# Mutations in a minibinder against the Fc alpha/mu receptor

The target was the high affinity immunoglobulin alpha and immunoglobulin mu Fc receptor from Eutheria.

Target sequence: MGETPTKPEEQKVTSERTGWKTPLLLTLCLLQAANALKGPRLVSGEPGGAVTITCHYAPTSVNRHQRKYWCRLGPPNWICRTIVSTNHYTHLQYHGRATLEDFPWSSMFVVRLSQLSPMDEGCYRCGIGSRNDMLFFSVNLTVSTGLFQKRKASLGS

Starting binder: MSPAERHRLAERLEMLYDRLAQLRMRYRRMRASGGASRAALESVRRQIEATEAEIAEVRRRLQ

Predicted complex (target, then binder):
Amino acid sequence: MGETPTKPEEQKVTSERTGWKTPLLLTLCLLQAANALKGPRLVSGEPGGAVTITCHYAPTSVNRHQRKYWCRLGPPNWICRTIVSTNHYTHLQYHGRATLEDFPWSSMFVVRLSQLSPMDEGCYRCGIGSRNDMLFFSVNLTVSTGLFQKRKASLGS
Amino acid sequence: MSPAERHRLAERLEMLYDRLAQLRMRYRRMRASGGASRAALESVRRQIEATEAEIAEVRRRLQ
């Protein structure tokens, strides 16, 4: 039986009162698919070395023109202190070893952190927006010798 | 440029930066040891320069 014999069912298709299955699913899909950032969840490097993180964003005019940033979660773990951003900011403790380059027409930006030390190990955010808690994804950085980094369990990608 | 090609170039760029970091670390270790010959240092320097050139080209295409 086709859907065509039924009367105009505008309320059944997208009605706000019955929308828990259709508009909710569409809303969740659109939010997750349309504007999610993508990149690595775990990166590793060696002391004295460097890591590169690419953050991909949806190709919208808003995303192309908004602030991009890389920040570090510190104690407390709900505060993410900006390390580098497209607003010409670099935290003094990272001057000379943290960079961020935006490629708006490729819808991505690249973060590089060099001269790694064990103190750099931690959780970071790669994100877009005026605040560090709006649109982002988290990256865990480990710093250890290359042989140790190849053991199976700790690499848990 | 297609979305698939853009993705491939982004992966290439990540790989090139990783290679550059490894080459720079190798160069620093060779300098610090004091035992590397001039020829060995120059070989690694040339590899760094070649990698930097390729990075510049990929960045240009990604702009």
């Amino acid at each position: 039986m086709g859907e065509t014999p039924t009367k105009p069912e505008e309320q059944k298709v997208t009605s706000e009162r019955t929308g828990w299955k259709t508009p909710l699913l569409l809303t969740l899909c659109l939010l997750q698919a349309a504007n999610a950032l993508k990149g690595p969840r775990l990166v590793s490097g060696e002391p004295g070395g460097a890591v590169t993180i690419t953050c991909h964003y949806a190709p919208t005019s808003v995303n192309r023109h908004q602030r991009k940033y890389w920040c570090r979660l510190g104690p407390p773990n709900w505060i993410c202190r900006t390390i580098v951003s497209t607003n010409h900011y670099t935290h003094l403790q990272y001057h000379g070893r943290a960079t961020l380059e935006d490629f708006p027409w490729s819808s991505m930006f690249v973060v590089r952190l060099s001269q790694l030390s064990p103190m750099d190990e931690g959780c970071y955010r790669c994100g877009i927006g005026s605040r560090n808690d709006m649109l982002f994804f988290s990256v865990n950085l480990t710093v250890s010798t290359g042989l140790f980094q190849k053991r199976k369990a700790s690499l848990g990608s | 440029m297609s979305p698939a090609e853009r993705h491939r170039l982004a992966e290439r760029l990540e790989m090139l930066y990783d290679r550059l970091a490894q080459l720079r670390m190798r160069y620093r270790r060779m300098r610090a040891s004091g035992g590397a010959s001039r020829a060995a240092l120059e070989s690694v320097r040339r590899q760094i320069e070649a990698t930097e050139a390729e990075i510049a080209e990929v960045r240009r295409r990604l702009q």

All structures were computer models of the binder with its target, and all binding outcomes were predicted from them, not measured.

## Step 1: M25F

M25, in the binder's first helix, rested against target E46 and G49. Phenylalanine here was predicted to weaken binding. The variant could not be placed reliably, so contacts offered no explanation, though a rigid ring may fit this target loop poorly. The starting design remained the reference, the best design so far.

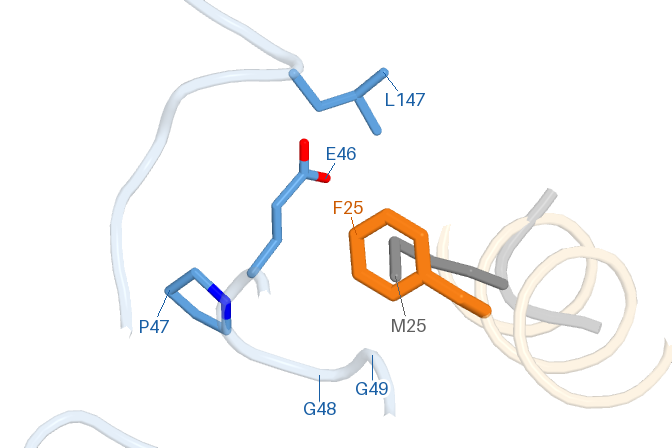
M25F beside target E46, P47, G48 and G49, with the old side chain gray, the new one orange and target residues blue. The close-ups each come from a single predicted structure, whose polar contacts are dashed; only those that persist from model to model count as bonds in the text.

## Step 2: M25L+R59K

Binder M25 was mutated along with R59, a second-helix residue that formed a salt bridge with target E101 and touched F103. Predicted affinity rose sharply, and this design became the reference.

L25 met target G48 as well as E46 and G49. K59 preserved the salt bridge and lay against E101 and F103. Elsewhere, binder Y17 gained a hydrogen bond to target E101, binder Q63 reached F103, and binder E14 lost its packing against T54. Leucine may have fitted the loop more snugly, and lysine may have left room for Y17, but neither mutation was tested alone.

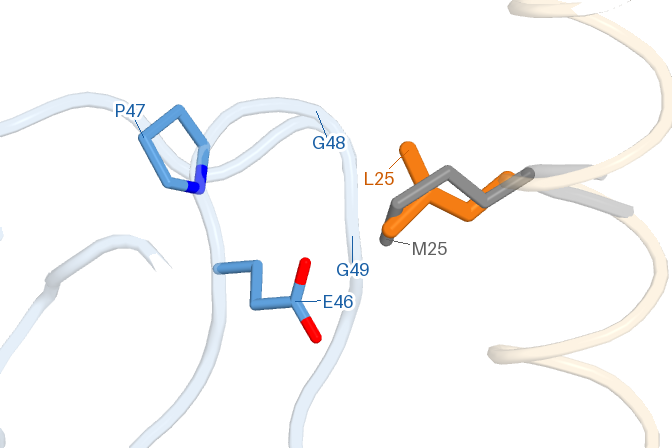
M25L with target E46, P47, G48 and G49.

## Step 3: A21Q+L62M

In the first helix, A21 sat against target A50. In the second, L62 contacted target F103 and M108 and made a backbone hydrogen bond to S106. The variant was predicted to bind far worse and was dropped. No dependable binding arrangement emerged. Glutamine may have crowded A50, or flexible methionine may have filled leucine's hydrophobic site poorly.

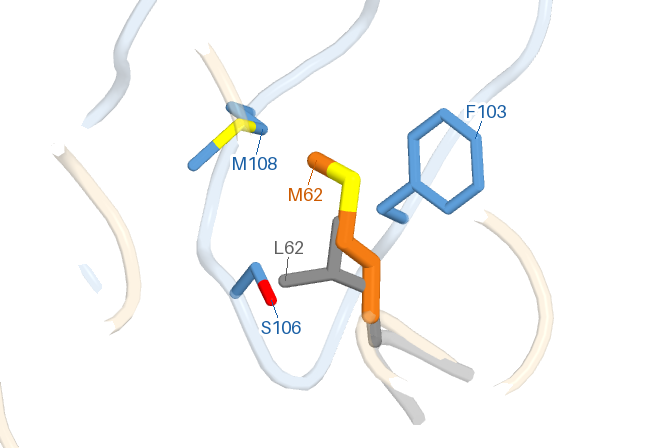
L62M among target F103, S106 and M108.

## Step 4: L20Q+K59Y

First-helix L20 had no consistent target contact, while binder K59 paired with target E101 and leaned on F103. Computed binding went down steeply, and the reference stood. The variant's placement was uncertain. Tyrosine cannot supply the charge for a salt bridge, a plausible cause, although losing L20 might also have loosened the binder's own fold.

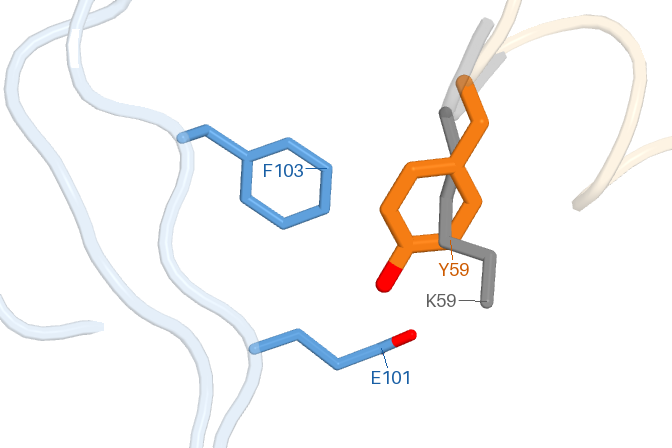
K59Y near target E101 and F103, with the variant overlaid on the earlier design's pose.

## Step 5: R29D+Q63S

R29, in the first helix, formed a salt bridge with target E46, and the binder's terminal Q63 touched target F103. Predicted binding was much weaker, so neither mutation was kept. The modelled complex was unreliable, but aspartate would face E46 with a like charge, and serine might be too short to reach F103.

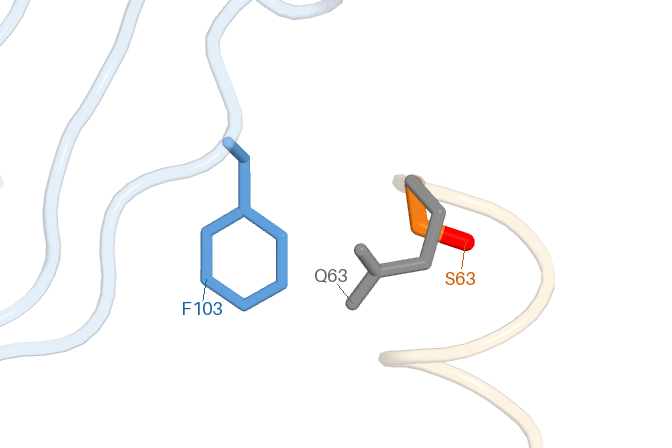
Q63S next to target F103.

## Step 6: L20Y+L25H

Of these first-helix leucines, L20 lacked a regular target partner and L25 lay along target E46, G48 and G49. The pair was predicted to weaken binding greatly and was set aside. Its contacts could not be established. Polar, rigid histidine may have suited the loop poorly, much as phenylalanine's ring seemed to, but tyrosine could also have contributed.

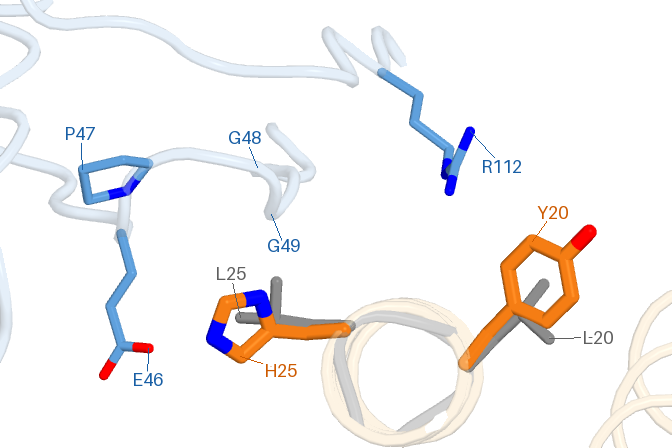
L20Y+L25H with the target's E46–G49 loop and R112.

## Step 7: L62Q

Binder L62, which nestled against target F103 and M108, was now mutated alone. Predicted affinity fell markedly, and leucine stayed. The binder found no convincing position on the target. Glutamine is of similar size but ends in a polar amide, suggesting that this patch needed a hydrophobic partner.

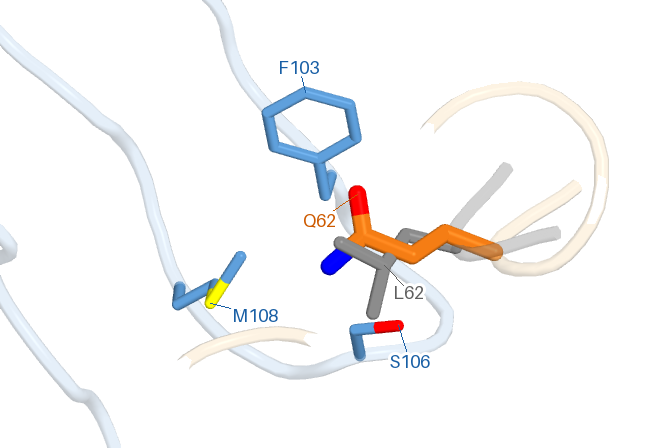
L62Q superimposed on the earlier design's pose, with target F103, S106 and M108.

## Step 8: Y17A+D18K

Midway along the first helix, Y17 contacted target T52, V110 and R112 and hydrogen-bonded to E101. Its neighbor D18 only grazed T52. This design was predicted to bind much worse, leaving the reference unchanged. No trustworthy complex resulted. Removing tyrosine's broad ring and its hydroxyl was the likelier cause, though the charge reversal at position 18 was not tested separately.

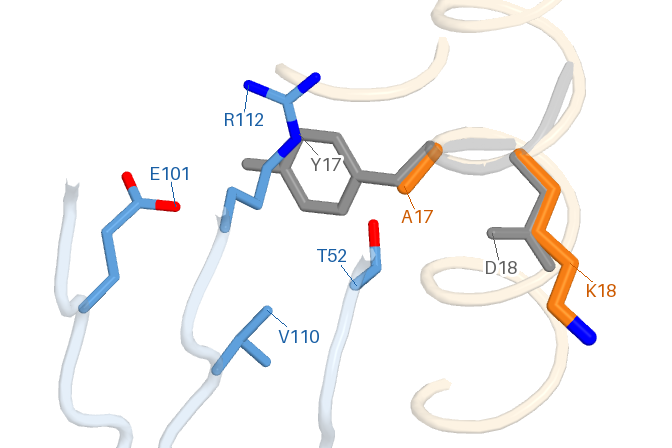
Y17A+D18K on the earlier design's pose, with target T52, E101, V110 and R112.

## Step 9: R24P+L25M

Binder R24 sat near the similarly charged target R112, and binder L25 covered the target's E46–G49 loop. Computed binding dropped a long way, and the pair was discarded. The binding geometry was unresolved. Proline lacks the backbone NH that a helix uses, so damage to the first helix probably outweighed any relief of repulsion. Restoring methionine may have added to the loss.

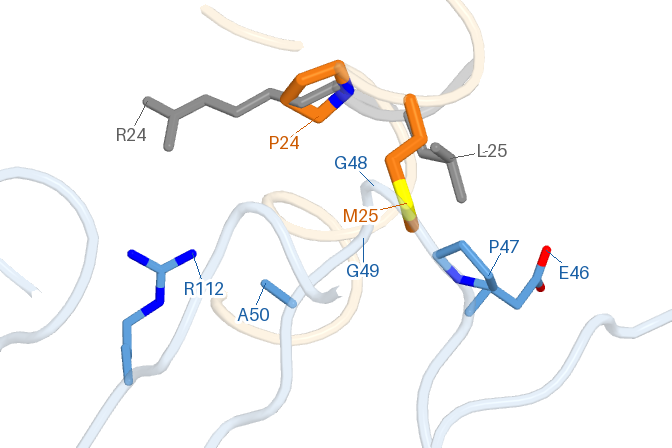
R24P+L25M overlaid on the earlier design's pose, with target E46–A50 and R112.

## Step 10: R28Y+R29Y

Late in the first helix, R28 hydrogen-bonded to the backbone of target G48, and R29 paired with target E46. Predicted binding was far weaker with the tyrosines, so the arginines remained. Although the model was too uncertain to show new contacts, neutral rings would forfeit the salt bridge and might not reach the loop's backbone as flexible arginine did.

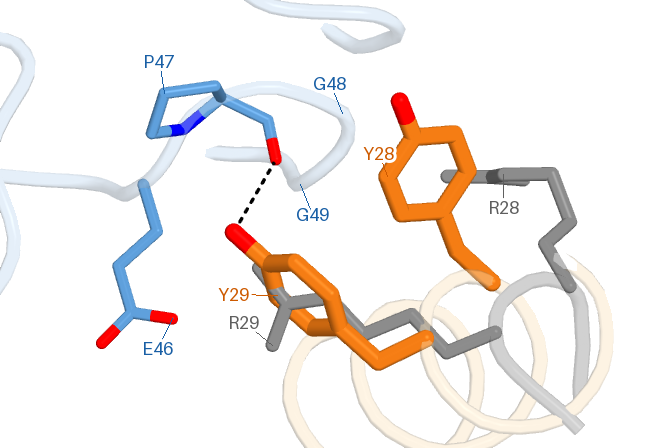
R28Y+R29Y beside target E46, P47, G48 and G49.

## Step 11: Y17W+A21Y

Binder Y17 and A21 faced the target's strands, the former at T52, V110 and R112 and the latter at A50. Enlarging both was predicted to weaken binding severely, and the reference held. No well-defined pose was found. The added bulk may have held the helix off the strands, and tryptophan also lacks the hydroxyl that could bond to target E101.

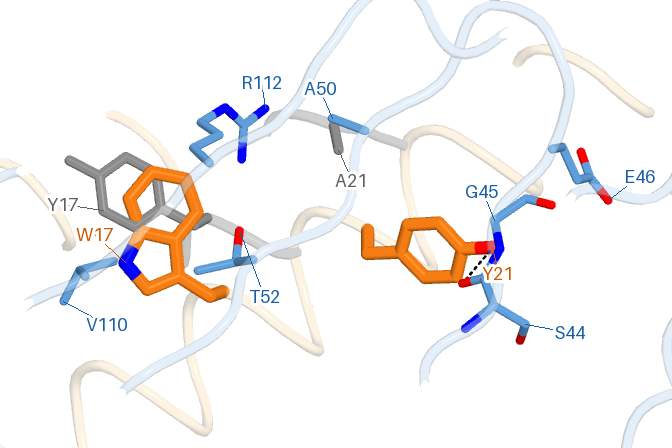
Y17W+A21Y with target E46, A50, T52, V110 and R112.

## Step 12: E14K

In the reference, first-helix E14 only brushed target T52 and T54. Lysine was predicted to strengthen binding, and the variant became the new reference. K14 settled against T52, while binder L25 lost contact with target G49. No new salt bridge appeared, so the gain may have come from lysine's long hydrocarbon stem lying against the threonine, though a broader effect of charge was also possible.

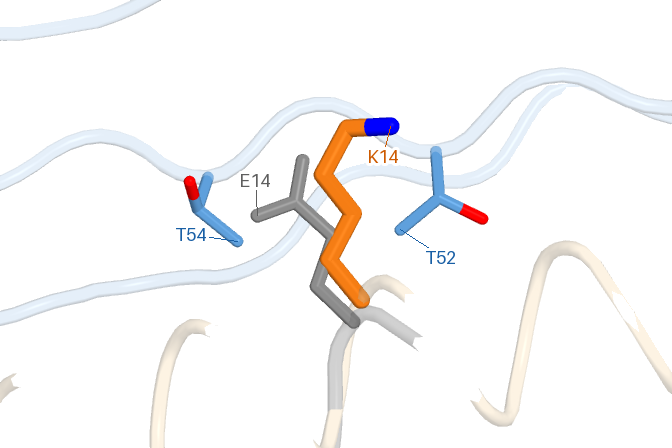
E14K alongside target T52 and T54.

## Step 13: A21V

Binder A21 presented only a methyl group to target A50. With valine, predicted affinity fell steeply, so alanine was retained. V21 still touched A50, but binder L25 lost target G48 and binder Q63 lost target F103. The branched side chain may have acted as a wedge that shifted the binder, which would also fit the losses in the pairs containing A21Q and A21Y.

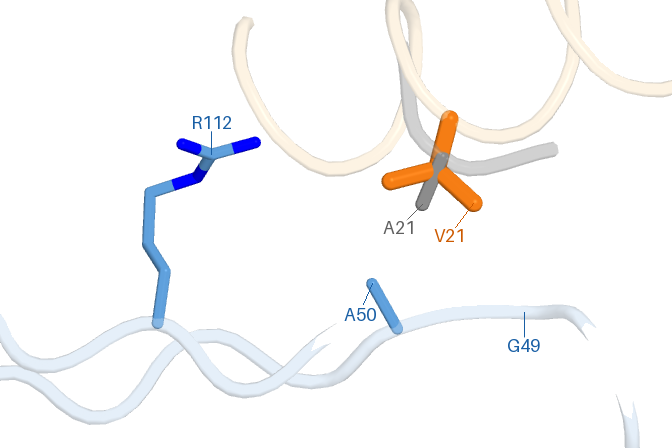
A21V near target G49, A50 and R112.

## Step 14: K14S

Binder K14 rested on target T52. The serine variant was predicted to bind far worse, and lysine was kept. S14 made only glancing contact with target T54, and binder L25 parted from target G48. Removing glutamate's negative charge therefore seemed insufficient to explain step 12, where lysine's length or positive charge probably mattered.

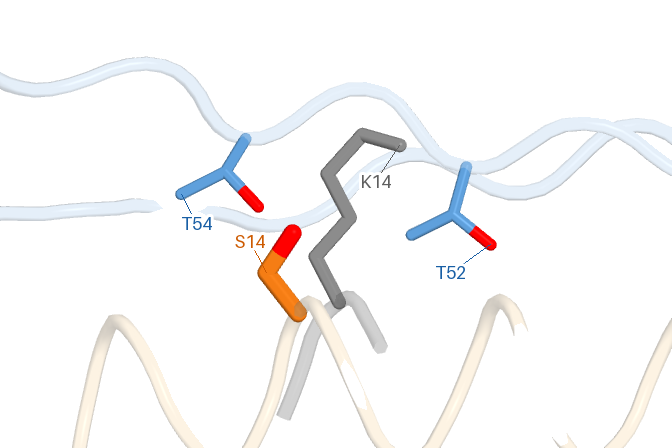
K14S with target T52 and T54.

## Step 15: L62Q

This mutation recurred in the reference carrying K14, where binder L62 touched target F103 and kept its backbone hydrogen bond to S106. Computed binding again went down sharply, and the mutation was not carried forward. As before, no credible placement emerged, supporting the inference that this site needed a nonpolar side chain.

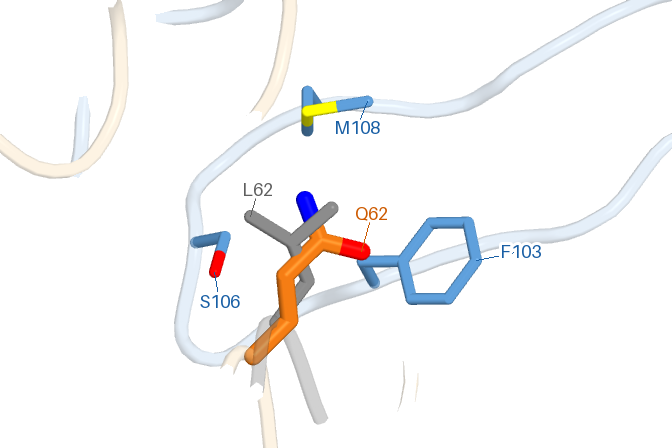
L62Q placed on the earlier design's pose, beside target F103, S106 and M108.

## Step 16: R6V+H7L

Early in the first helix, R6 hydrogen-bonded to the backbone of target W105 and touched S106, while H7 had no lasting target contact. Predicted binding was stronger, making this design the reference.

V6 kept the S106 contact without the hydrogen bond, L7 skimmed target H56, and binder L13 lost contact with target F103. These contacts did not explain the gain. Leucine's greater tendency to form a helix may have helped, but neither mutation was isolated.

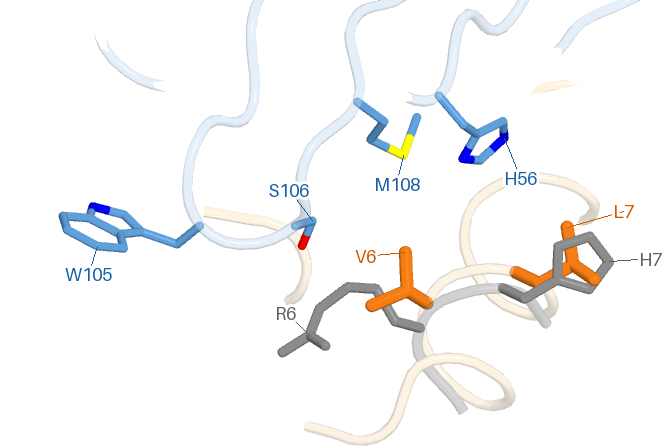
R6V+H7L with target H56, W105, S106 and M108.

## The final design: R6V+H7L+E14K+M25L+R59K

The design from step 16 was the best overall and was predicted to bind far better than the start.

Final binder: MSPAEVLRLAERLKMLYDRLAQLRLRYRRMRASGGASRAALESVRRQIEATEAEIAEVKRRLQ

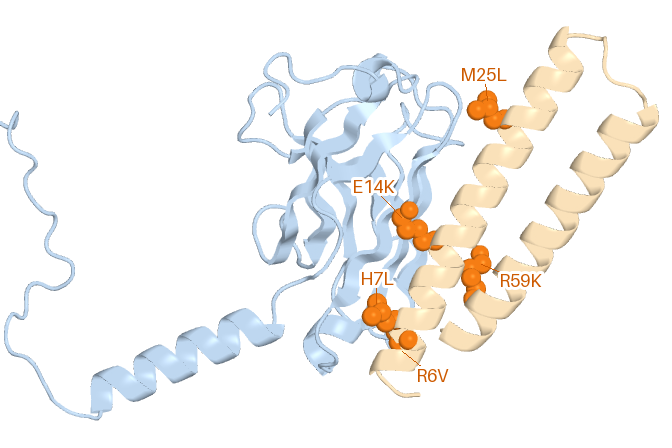
The whole final complex, with the target pale blue, the binder pale orange and side chains that differ from the start as orange spheres.

## What the predictions favored

Against the target's strands, the predictions favored a close-lying helix. Binder Y17 spanned target T52 and R112 and bonded to E101, long K14 reached target T52, and small A21 fitted against target A50. Single mutations argued against serine at position 14 and against even valine's modest bulk at 21. The evidence for tyrosine at 17 came only from paired mutations.

At the target's E46–G49 loop, the favored binder residues were aliphatic L25, R28 as a hydrogen-bond donor to the G48 backbone, and positive R29 opposite E46. Binder Q22, never varied, also hydrogen-bonded to E46 in the final model. Around target E101, F103, S106 and M108, the preferred partners were positive K59 and hydrophobic L62, with V6, A10 and Q63 adding contact.

Beyond positions 14 and 21, the clearest things to avoid in the binder were phenylalanine at 25 and polar glutamine at 62. Paired mutations also cautioned, less directly, against proline within the first helix and against giving up the positive charges that faced target E46 and E101.